# Mutating a nanobody against a MazG domain

The starting design is a 117-residue nanobody that sits against a mostly helical patch of its target, the NTP pyrophosphohydrolase MazG putative catalytic core domain-containing protein from Eubacteriales. All structures and mutation effects here are computed predictions, not measurements.

Target: MDIKAYEDFLQIVDSIAGSEMSFRYEVERERGYQIVKSAINEAKELGGFGERRIALENLLDILSEVGLFLSIEQINIADRAFGIPKNMNEEILIDYYKKNLVKN

Starting nanobody: EVQLVESGGGLVQPGGSLRLSCAASGGISRIRVMGWFRQAPGKEREFVAAIITRSGSTAYADSVKGRFTISADNSKNTAYLQMNSLKPEDTAVYYCAKGMTDGSRDWGQGTLVTVSS

Computed backbone of the complex, before any changes:
Amino acid sequence: MDIKAYEDFLQIVDSIAGSEMSFRYEVERERGYQIVKSAINEAKELGGFGERRIALENLLDILSEVGLFLSIEQINIADRAFGIPKNMNEEILIDYYKKNLVKN
Amino acid sequence: EVQLVESGGGLVQPGGSLRLSCAASGGISRIRVMGWFRQAPGKEREFVAAIITRSGSTAYADSVKGRFTISADNSKNTAYLQMNSLKPEDTAVYYCAKGMTDGSRDWGQGTLVTVSS
Repeated sequence: MDIKAYEDFLQIVDSIAGSEMSFRYEVERERGYQIVKSAINEAKELGGFGERRIALENLLDILSEVGLFLSIEQINIADRAFGIPKNMNEEILIDYYKKNLVKN
Repeated sequence: EVQLVESGGGLVQPGGSLRLSCAASGGISRIRVMGWFRQAPGKEREFVAAIITRSGSTAYADSVKGRFTISADNSKNTAYLQMNSLKPEDTAVYYCAKGMTDGSRDWGQGTLVTVSS
């Protein structure tokens, strides 16, 4: 895993949570903020146990479930963070995001 | 401020089982990630297992996979480590840990597990 790309992605999502979120589904602003903030905090805390791949997978799973739009550049940072080879779940999550949750 | 209290350590024969508990108290905030590390004499503290309390998702060190099971009871803010098929190499002080948002861990006091005939 690319640790720098991982940390960059977490920081990007954390900064988006405060101001620039766009969701595929109708979500109350405060509810959406709480979901994304909680997911970021879970990822940061799990990373402290040395489990950064699982942390990133869990974060993307939550973000995709709530339908948070990201730019292609932002999704590519998460893609790079997983590195190669990816497992099947990591590939599915990245592919899903690139197909369905790209912000114009 | 959250206080972490481990219990359940003791002496057990090889092949035996123990269940460790880690009760969290003091804080109002929900604990998102809990886990266990262990430290054998003369060795560094090493990761054993972690759980995301919201989802029940788990992670394990390769050395304990298939033998240890971590679980959580959110109503009690408590994590459990079920340790089966214990080996002498599992002898260590086991520390409960809570994840922190800066990537560090908050630690309990430890509970001794000794696996010996």

Numbering runs sequentially along each chain, with no antibody scheme. The binder's Val33, Phe37, Phe47, Ala50 and Ala97 gather around target Phe49. In CDR1, Arg32 forms a salt bridge with target Glu45, while CDR2's Arg54 forms one with target Glu42. In CDR3, Arg105 hydrogen-bonds to the backbone of target Gly48. The best sequence so far, initially this one, is the working design that each new design modifies and is compared with.

## I52T

What happens when Ile52 in CDR2 becomes a smaller, more polar threonine?

Result: Predicted affinity rises. Threonine keeps isoleucine's contacts with target Glu42 and Leu46 but no longer reaches Asn58, and binder Arg54 loses its salt bridge. Those losses don't explain a gain, though a shorter side chain may fit more easily. I52T enters the working design.

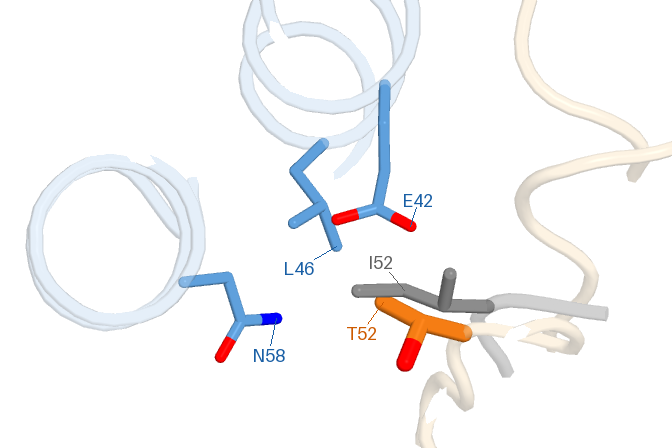
I52T beside target Glu42, Leu46 and Asn58, with the old side chain gray, the new one orange and target residues blue. These views use one predicted model apiece and draw its polar contacts as dashes; the text counts only contacts that most of the models share.

## G103E

How does CDR3 respond to glutamate in place of Gly103?

Result: Predicted affinity falls sharply. Glycine only grazes target Lys44 and Gly48. Glutamate could in principle pair with the lysine, but the model finds no reliable pose, perhaps because the loop needs glycine's small size or flexibility.

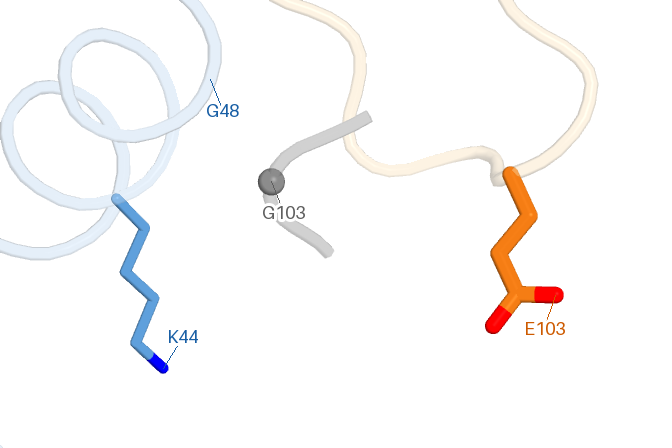
G103E laid onto the earlier pose, with target Lys44 and Gly48.

## G99D

What about aspartate at Gly99, earlier in CDR3?

Result: The design badly underperforms in silico. Glycine lightly touches target Glu45 and Phe49, while the mutant cannot be placed with confidence. A side chain may crowd this spot, and an acidic one could also repel Glu45.

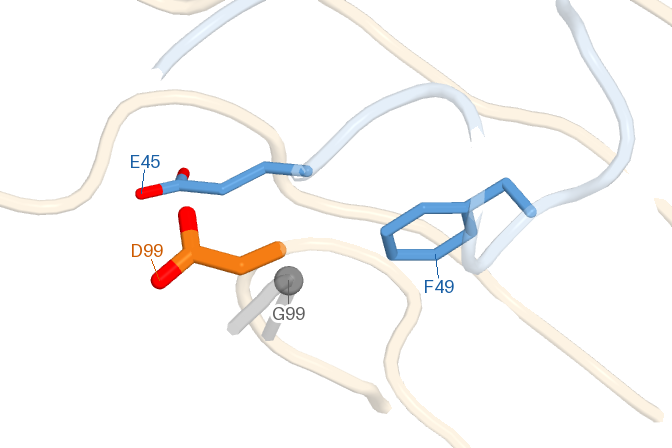
G99D overlaid on the earlier pose, near target Glu45 and Phe49.

## T52V + T101P

What follows from valine at CDR2's Thr52 and proline at CDR3's Thr101?

Result: Predicted affinity is essentially unchanged. Valine, shaped like threonine, keeps the contacts with target Glu42 and Leu46. Proline only brushes target Asn41 and Glu45, where threonine packed, along with Lys44. Binder Arg54 regains its salt bridge, but Ser57 loses a hydrogen bond to target Asn58. These shifts may cancel, and neither mutation is kept.

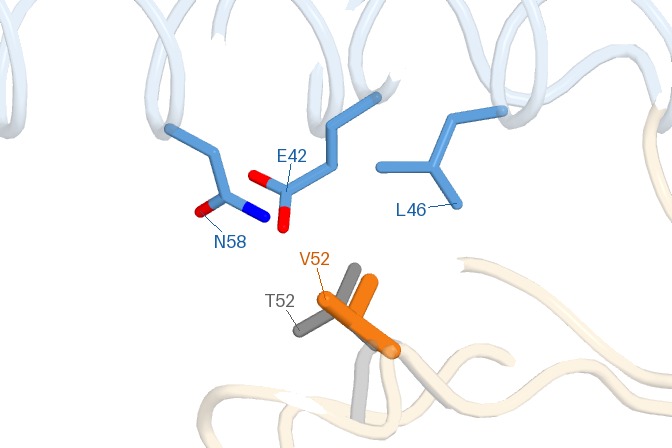
T52V with target Glu42, Leu46 and Asn58.

## R32N

How does a short, neutral asparagine fare in place of CDR1's Arg32?

Result: Predicted affinity drops steeply. Arginine lies against target Asn41, Glu42 and Glu45, forming a salt bridge with the last. Asparagine yields no dependable pose, suggesting that this acidic stretch favors arginine's reach and positive charge.

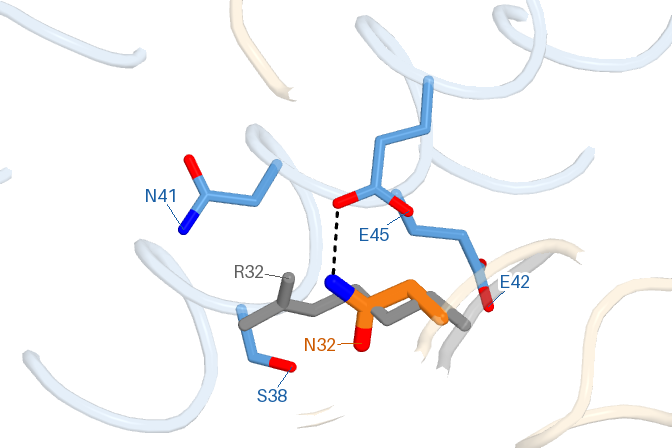
R32N with target Ser38, Asn41, Glu42 and Glu45.

## G99Y

What does an aromatic ring do at CDR3's Gly99?

Result: This design falls far behind in silico. Tyrosine might stack on target Phe49, which glycine just touches, yet its placement is uncertain. With neutral tyrosine and acidic aspartate both costly, limited space or a backbone need for glycine is likelier than charge alone.

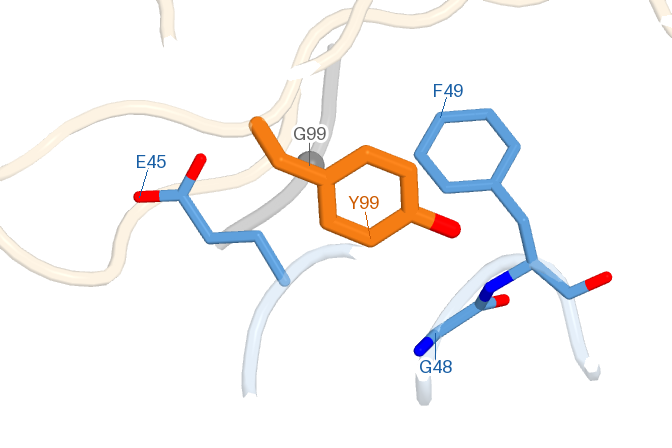
G99Y laid onto the earlier pose, with target Glu45, Gly48 and Phe49.

## R54Y + T101S

Suppose CDR2's Arg54 becomes tyrosine and CDR3's Thr101 becomes serine: what then?

Result: Predicted affinity falls, and the pose becomes unreliable. In the working design, Arg54 only skims target Glu42 and Ile62, while Thr101 rests on Asn41 and Glu45. Losing the charge near an acidic surface or losing threonine's methyl group could each matter.

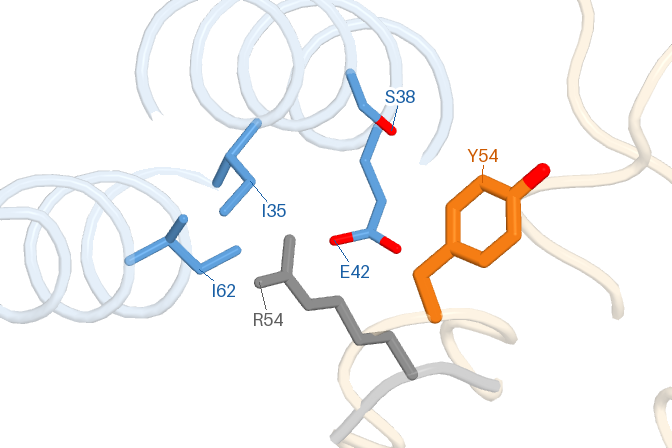
R54Y with target Ile35, Ser38, Glu42 and Ile62.

## V33I

What is the effect of one extra carbon at Val33 in CDR1?

Result: The mutant underperforms by a wide margin in silico. Valine nestles among target Glu45, Leu46 and Phe49, but isoleucine leaves the model unsure of the complex. Since both are hydrophobic, a tight fit is the likely cause.

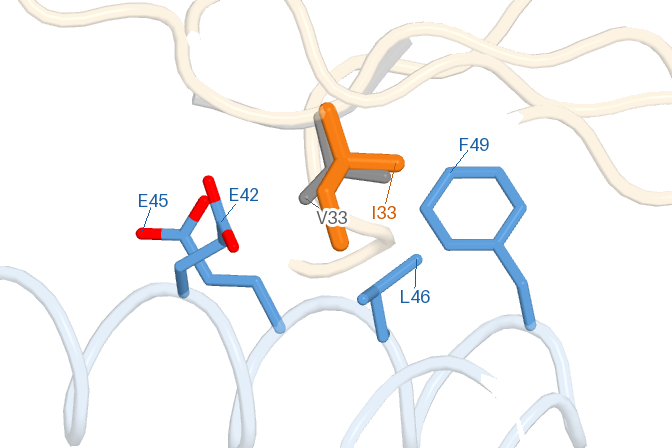
V33I overlaid on the earlier pose, with target Glu42, Glu45, Leu46 and Phe49.

## R105N

How does asparagine compare with arginine at position 105 of CDR3?

Result: Predicted affinity is much lower. Arginine lies against target Gly48 and hydrogen-bonds to its backbone, whereas asparagine gives no settled pose. A short polar side chain may be unable to cover the surface that arginine's long stem does.

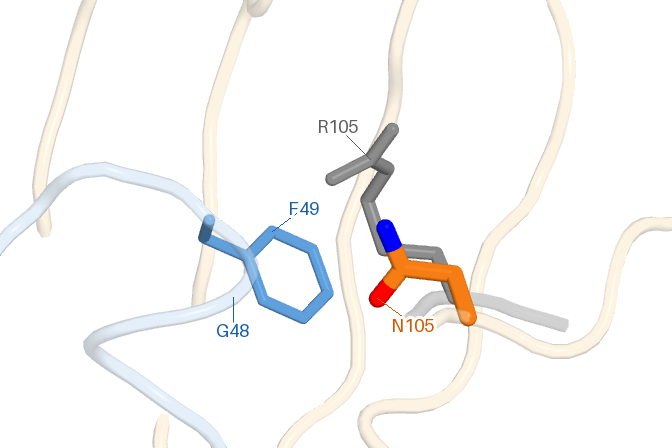
R105N with target Gly48 and Phe49.

## V33Y

And if CDR1's Val33 becomes tyrosine?

Result: Predicted affinity plunges. Valine's packing against target Glu45, Leu46 and Phe49 gives way to an uncertain arrangement. Together with isoleucine, this points to a site with no spare room.

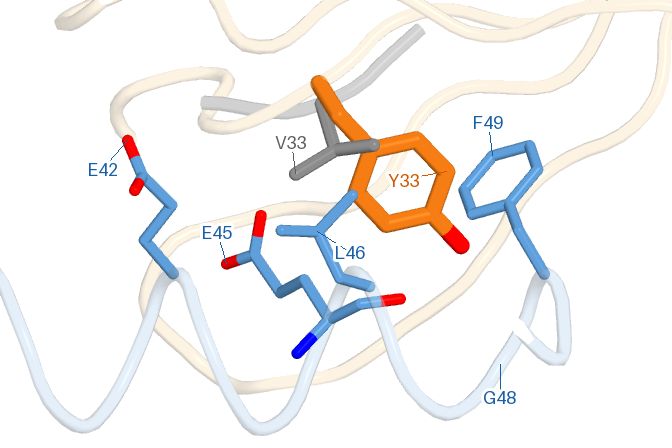
V33Y laid onto the earlier pose, with target Glu42, Glu45, Leu46, Gly48 and Phe49.

## R30H + K98Y

What comes of histidine at CDR1's Arg30 plus tyrosine at CDR3's Lys98?

Result: The pair heavily underperforms in silico and has no trustworthy pose. Arg30 has only marginal contact with target Ser38, as Lys98 does with Phe49, so the contacts explain little. Lost positive charge or altered loop shape could be responsible, through either mutation.

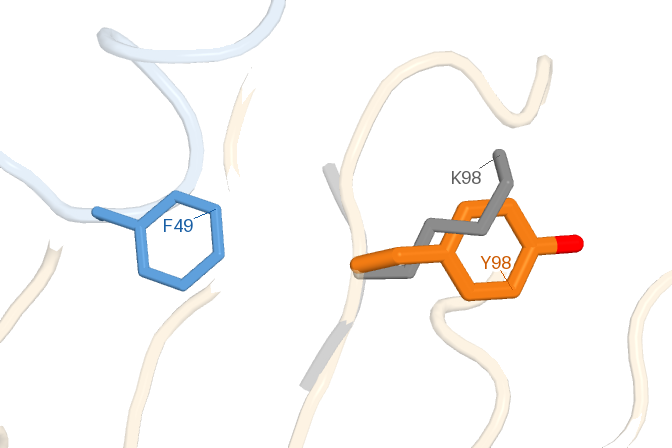
K98Y overlaid on the earlier pose, beside target Phe49.

## G103D

How does aspartate, the shorter acid, fare at CDR3's Gly103?

Result: Predicted affinity falls a long way. Glycine's light touch on target Lys44 and Gly48 is replaced by a doubtful pose, as with glutamate. Only acids have been tried here, so charge, size and backbone effects cannot be separated.

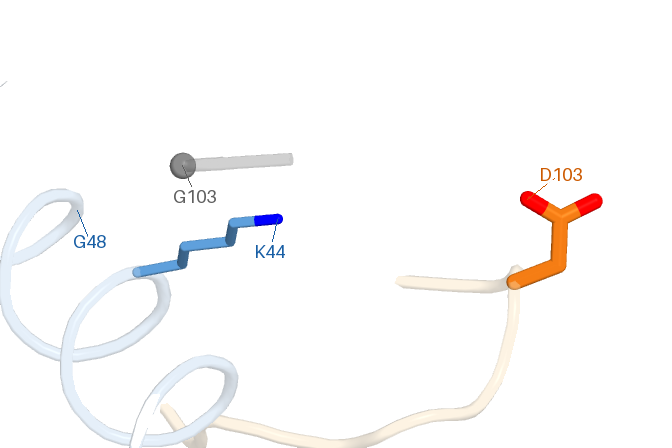
G103D laid onto the earlier pose, with target Lys44 and Gly48.

## R32N + S55G

What happens when asparagine at CDR1's Arg32 is joined by glycine at CDR2's Ser55?

Result: The design underperforms in silico, with no firm pose. Ser55 hardly meets target Asn58, while Arg32 supplies the salt bridge to target Glu45. The drop is milder than for R32N alone, but the contacts don't say why.

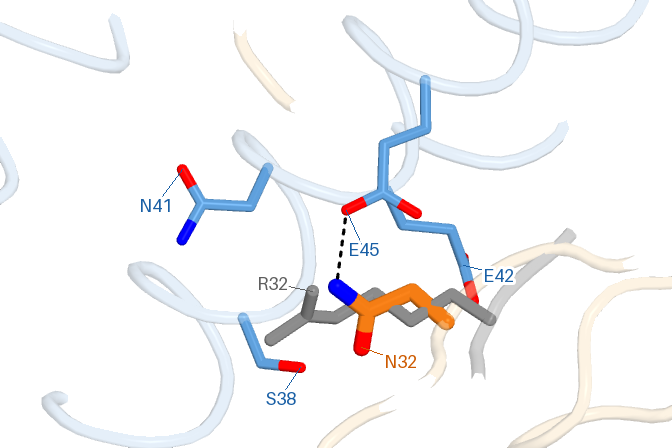
R32N from this pair, with target Ser38, Asn41, Glu42 and Glu45.

## R30L + G99Q

How do leucine at CDR1's Arg30 and glutamine at CDR3's Gly99 work together?

Result: Predicted affinity falls drastically, and the pose is unresolved. Arg30 grazes target Ser38, and Gly99 grazes Glu45 and Phe49. The loss fits the earlier Gly99 mutations, although R30L may contribute.

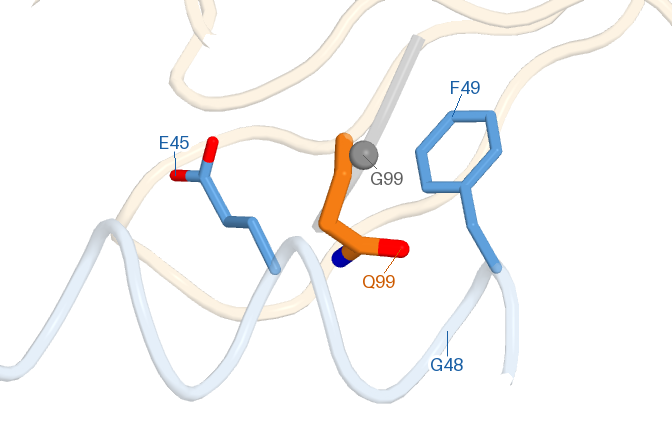
G99Q overlaid on the earlier pose, with target Glu45, Gly48 and Phe49.

## A97L

What does leucine do in place of Ala97, at the base of CDR3?

Result: The design strongly underperforms in silico. Alanine's methyl group already meets target Phe49, and the leucine mutant cannot be positioned reliably. The larger group probably takes up space that the ring needs.

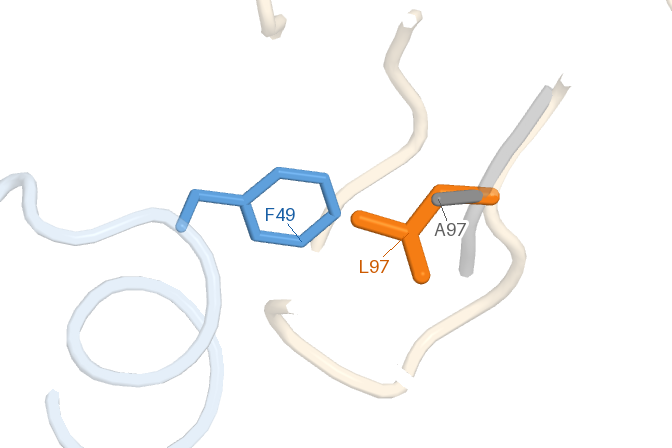
A97L laid onto the earlier pose, beside target Phe49.

## G35S

How about serine at Gly35, at the end of CDR1?

Result: Predicted affinity declines steeply. Glycine just reaches target Phe49, and serine leaves the pose in doubt. The absence of a side chain here may create room for the ring.

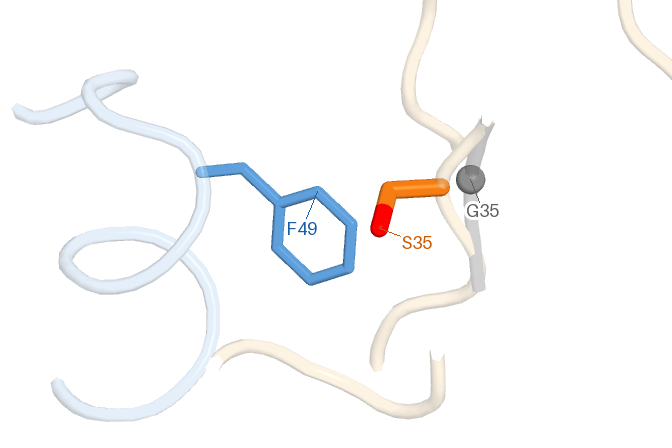
G35S overlaid on the earlier pose, beside target Phe49.

## A50V

What happens when Ala50, at the start of CDR2, grows to valine?

Result: The mutant outperforms the working design in silico. Alanine contacts only target Phe49, whereas valine also reaches Leu46, and binder Val33 gains contact with target Glu42. The added methyl groups seem to fill spare hydrophobic space. A50V is carried forward.

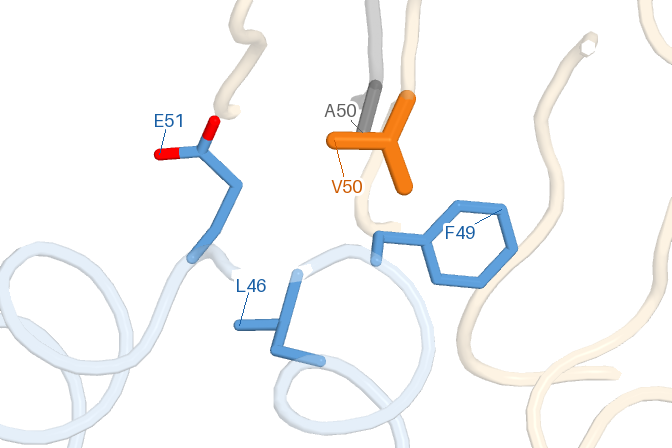
A50V with target Leu46, Phe49 and Glu51.

## S55E + R105L

What is the effect of glutamate at CDR2's Ser55 plus leucine at CDR3's Arg105?

Result: Predicted affinity rises. Leucine gives up arginine's hydrogen bond but lies against target Phe49 as well as Gly48, which suggests that nonpolar coverage can replace that bond. Ser55 has no consistent contact, while Glu55 meets target Asn58, despite sitting near the like charge of target Glu42. Neither mutation can be credited alone, and both are kept.

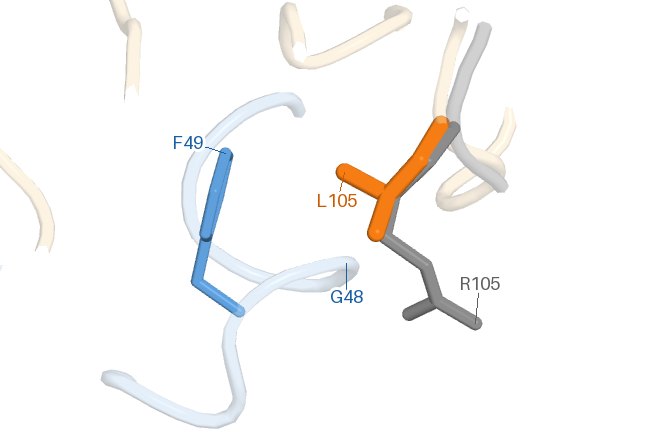
R105L with target Gly48 and Phe49.

## The final design

The best design carries A50V + I52T + S55E + R105L. It far outperforms the start in silico, with a confidently predicted interface.

Final nanobody: EVQLVESGGGLVQPGGSLRLSCAASGGISRIRVMGWFRQAPGKEREFVAVITTREGSTAYADSVKGRFTISADNSKNTAYLQMNSLKPEDTAVYYCAKGMTDGSLDWGQGTLVTVSS

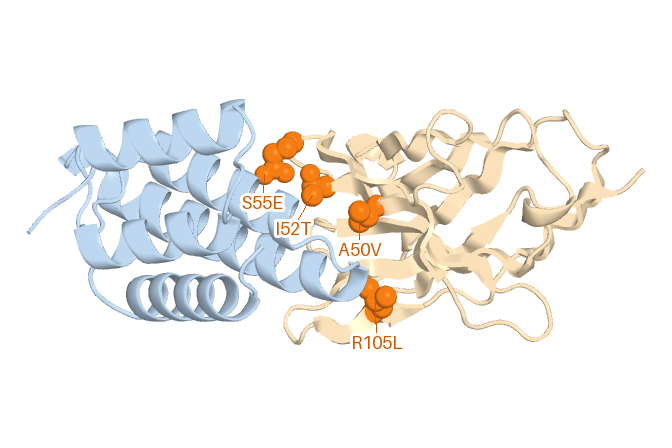
The final complex, with the target pale blue, the binder pale orange and side chains that differ from the start as orange spheres.

## What this target wants

The predictions favor a snug hydrophobic pocket around target Phe49, lined by binder Val33, Phe37, Phe47, Val50, Ala97 and Leu105. Size appears decisive: position 50 benefits from valine, but enlarging Val33, Gly35 or Ala97 is costly.

Along the target's acidic helix, they favor a long, positive side chain at binder position 32 to pair with Glu45, and a compact branched one at 52 against Glu42 and Leu46. Binder Thr101 covers target Asn41, Lys44 and Glu45, while Glu55 and Ser57 meet target Asn58, though these roles are not tested singly.

In the binder, the predictions argue against replacing Gly99, putting acids at Gly103, or using a short polar residue such as asparagine at 32 or 105.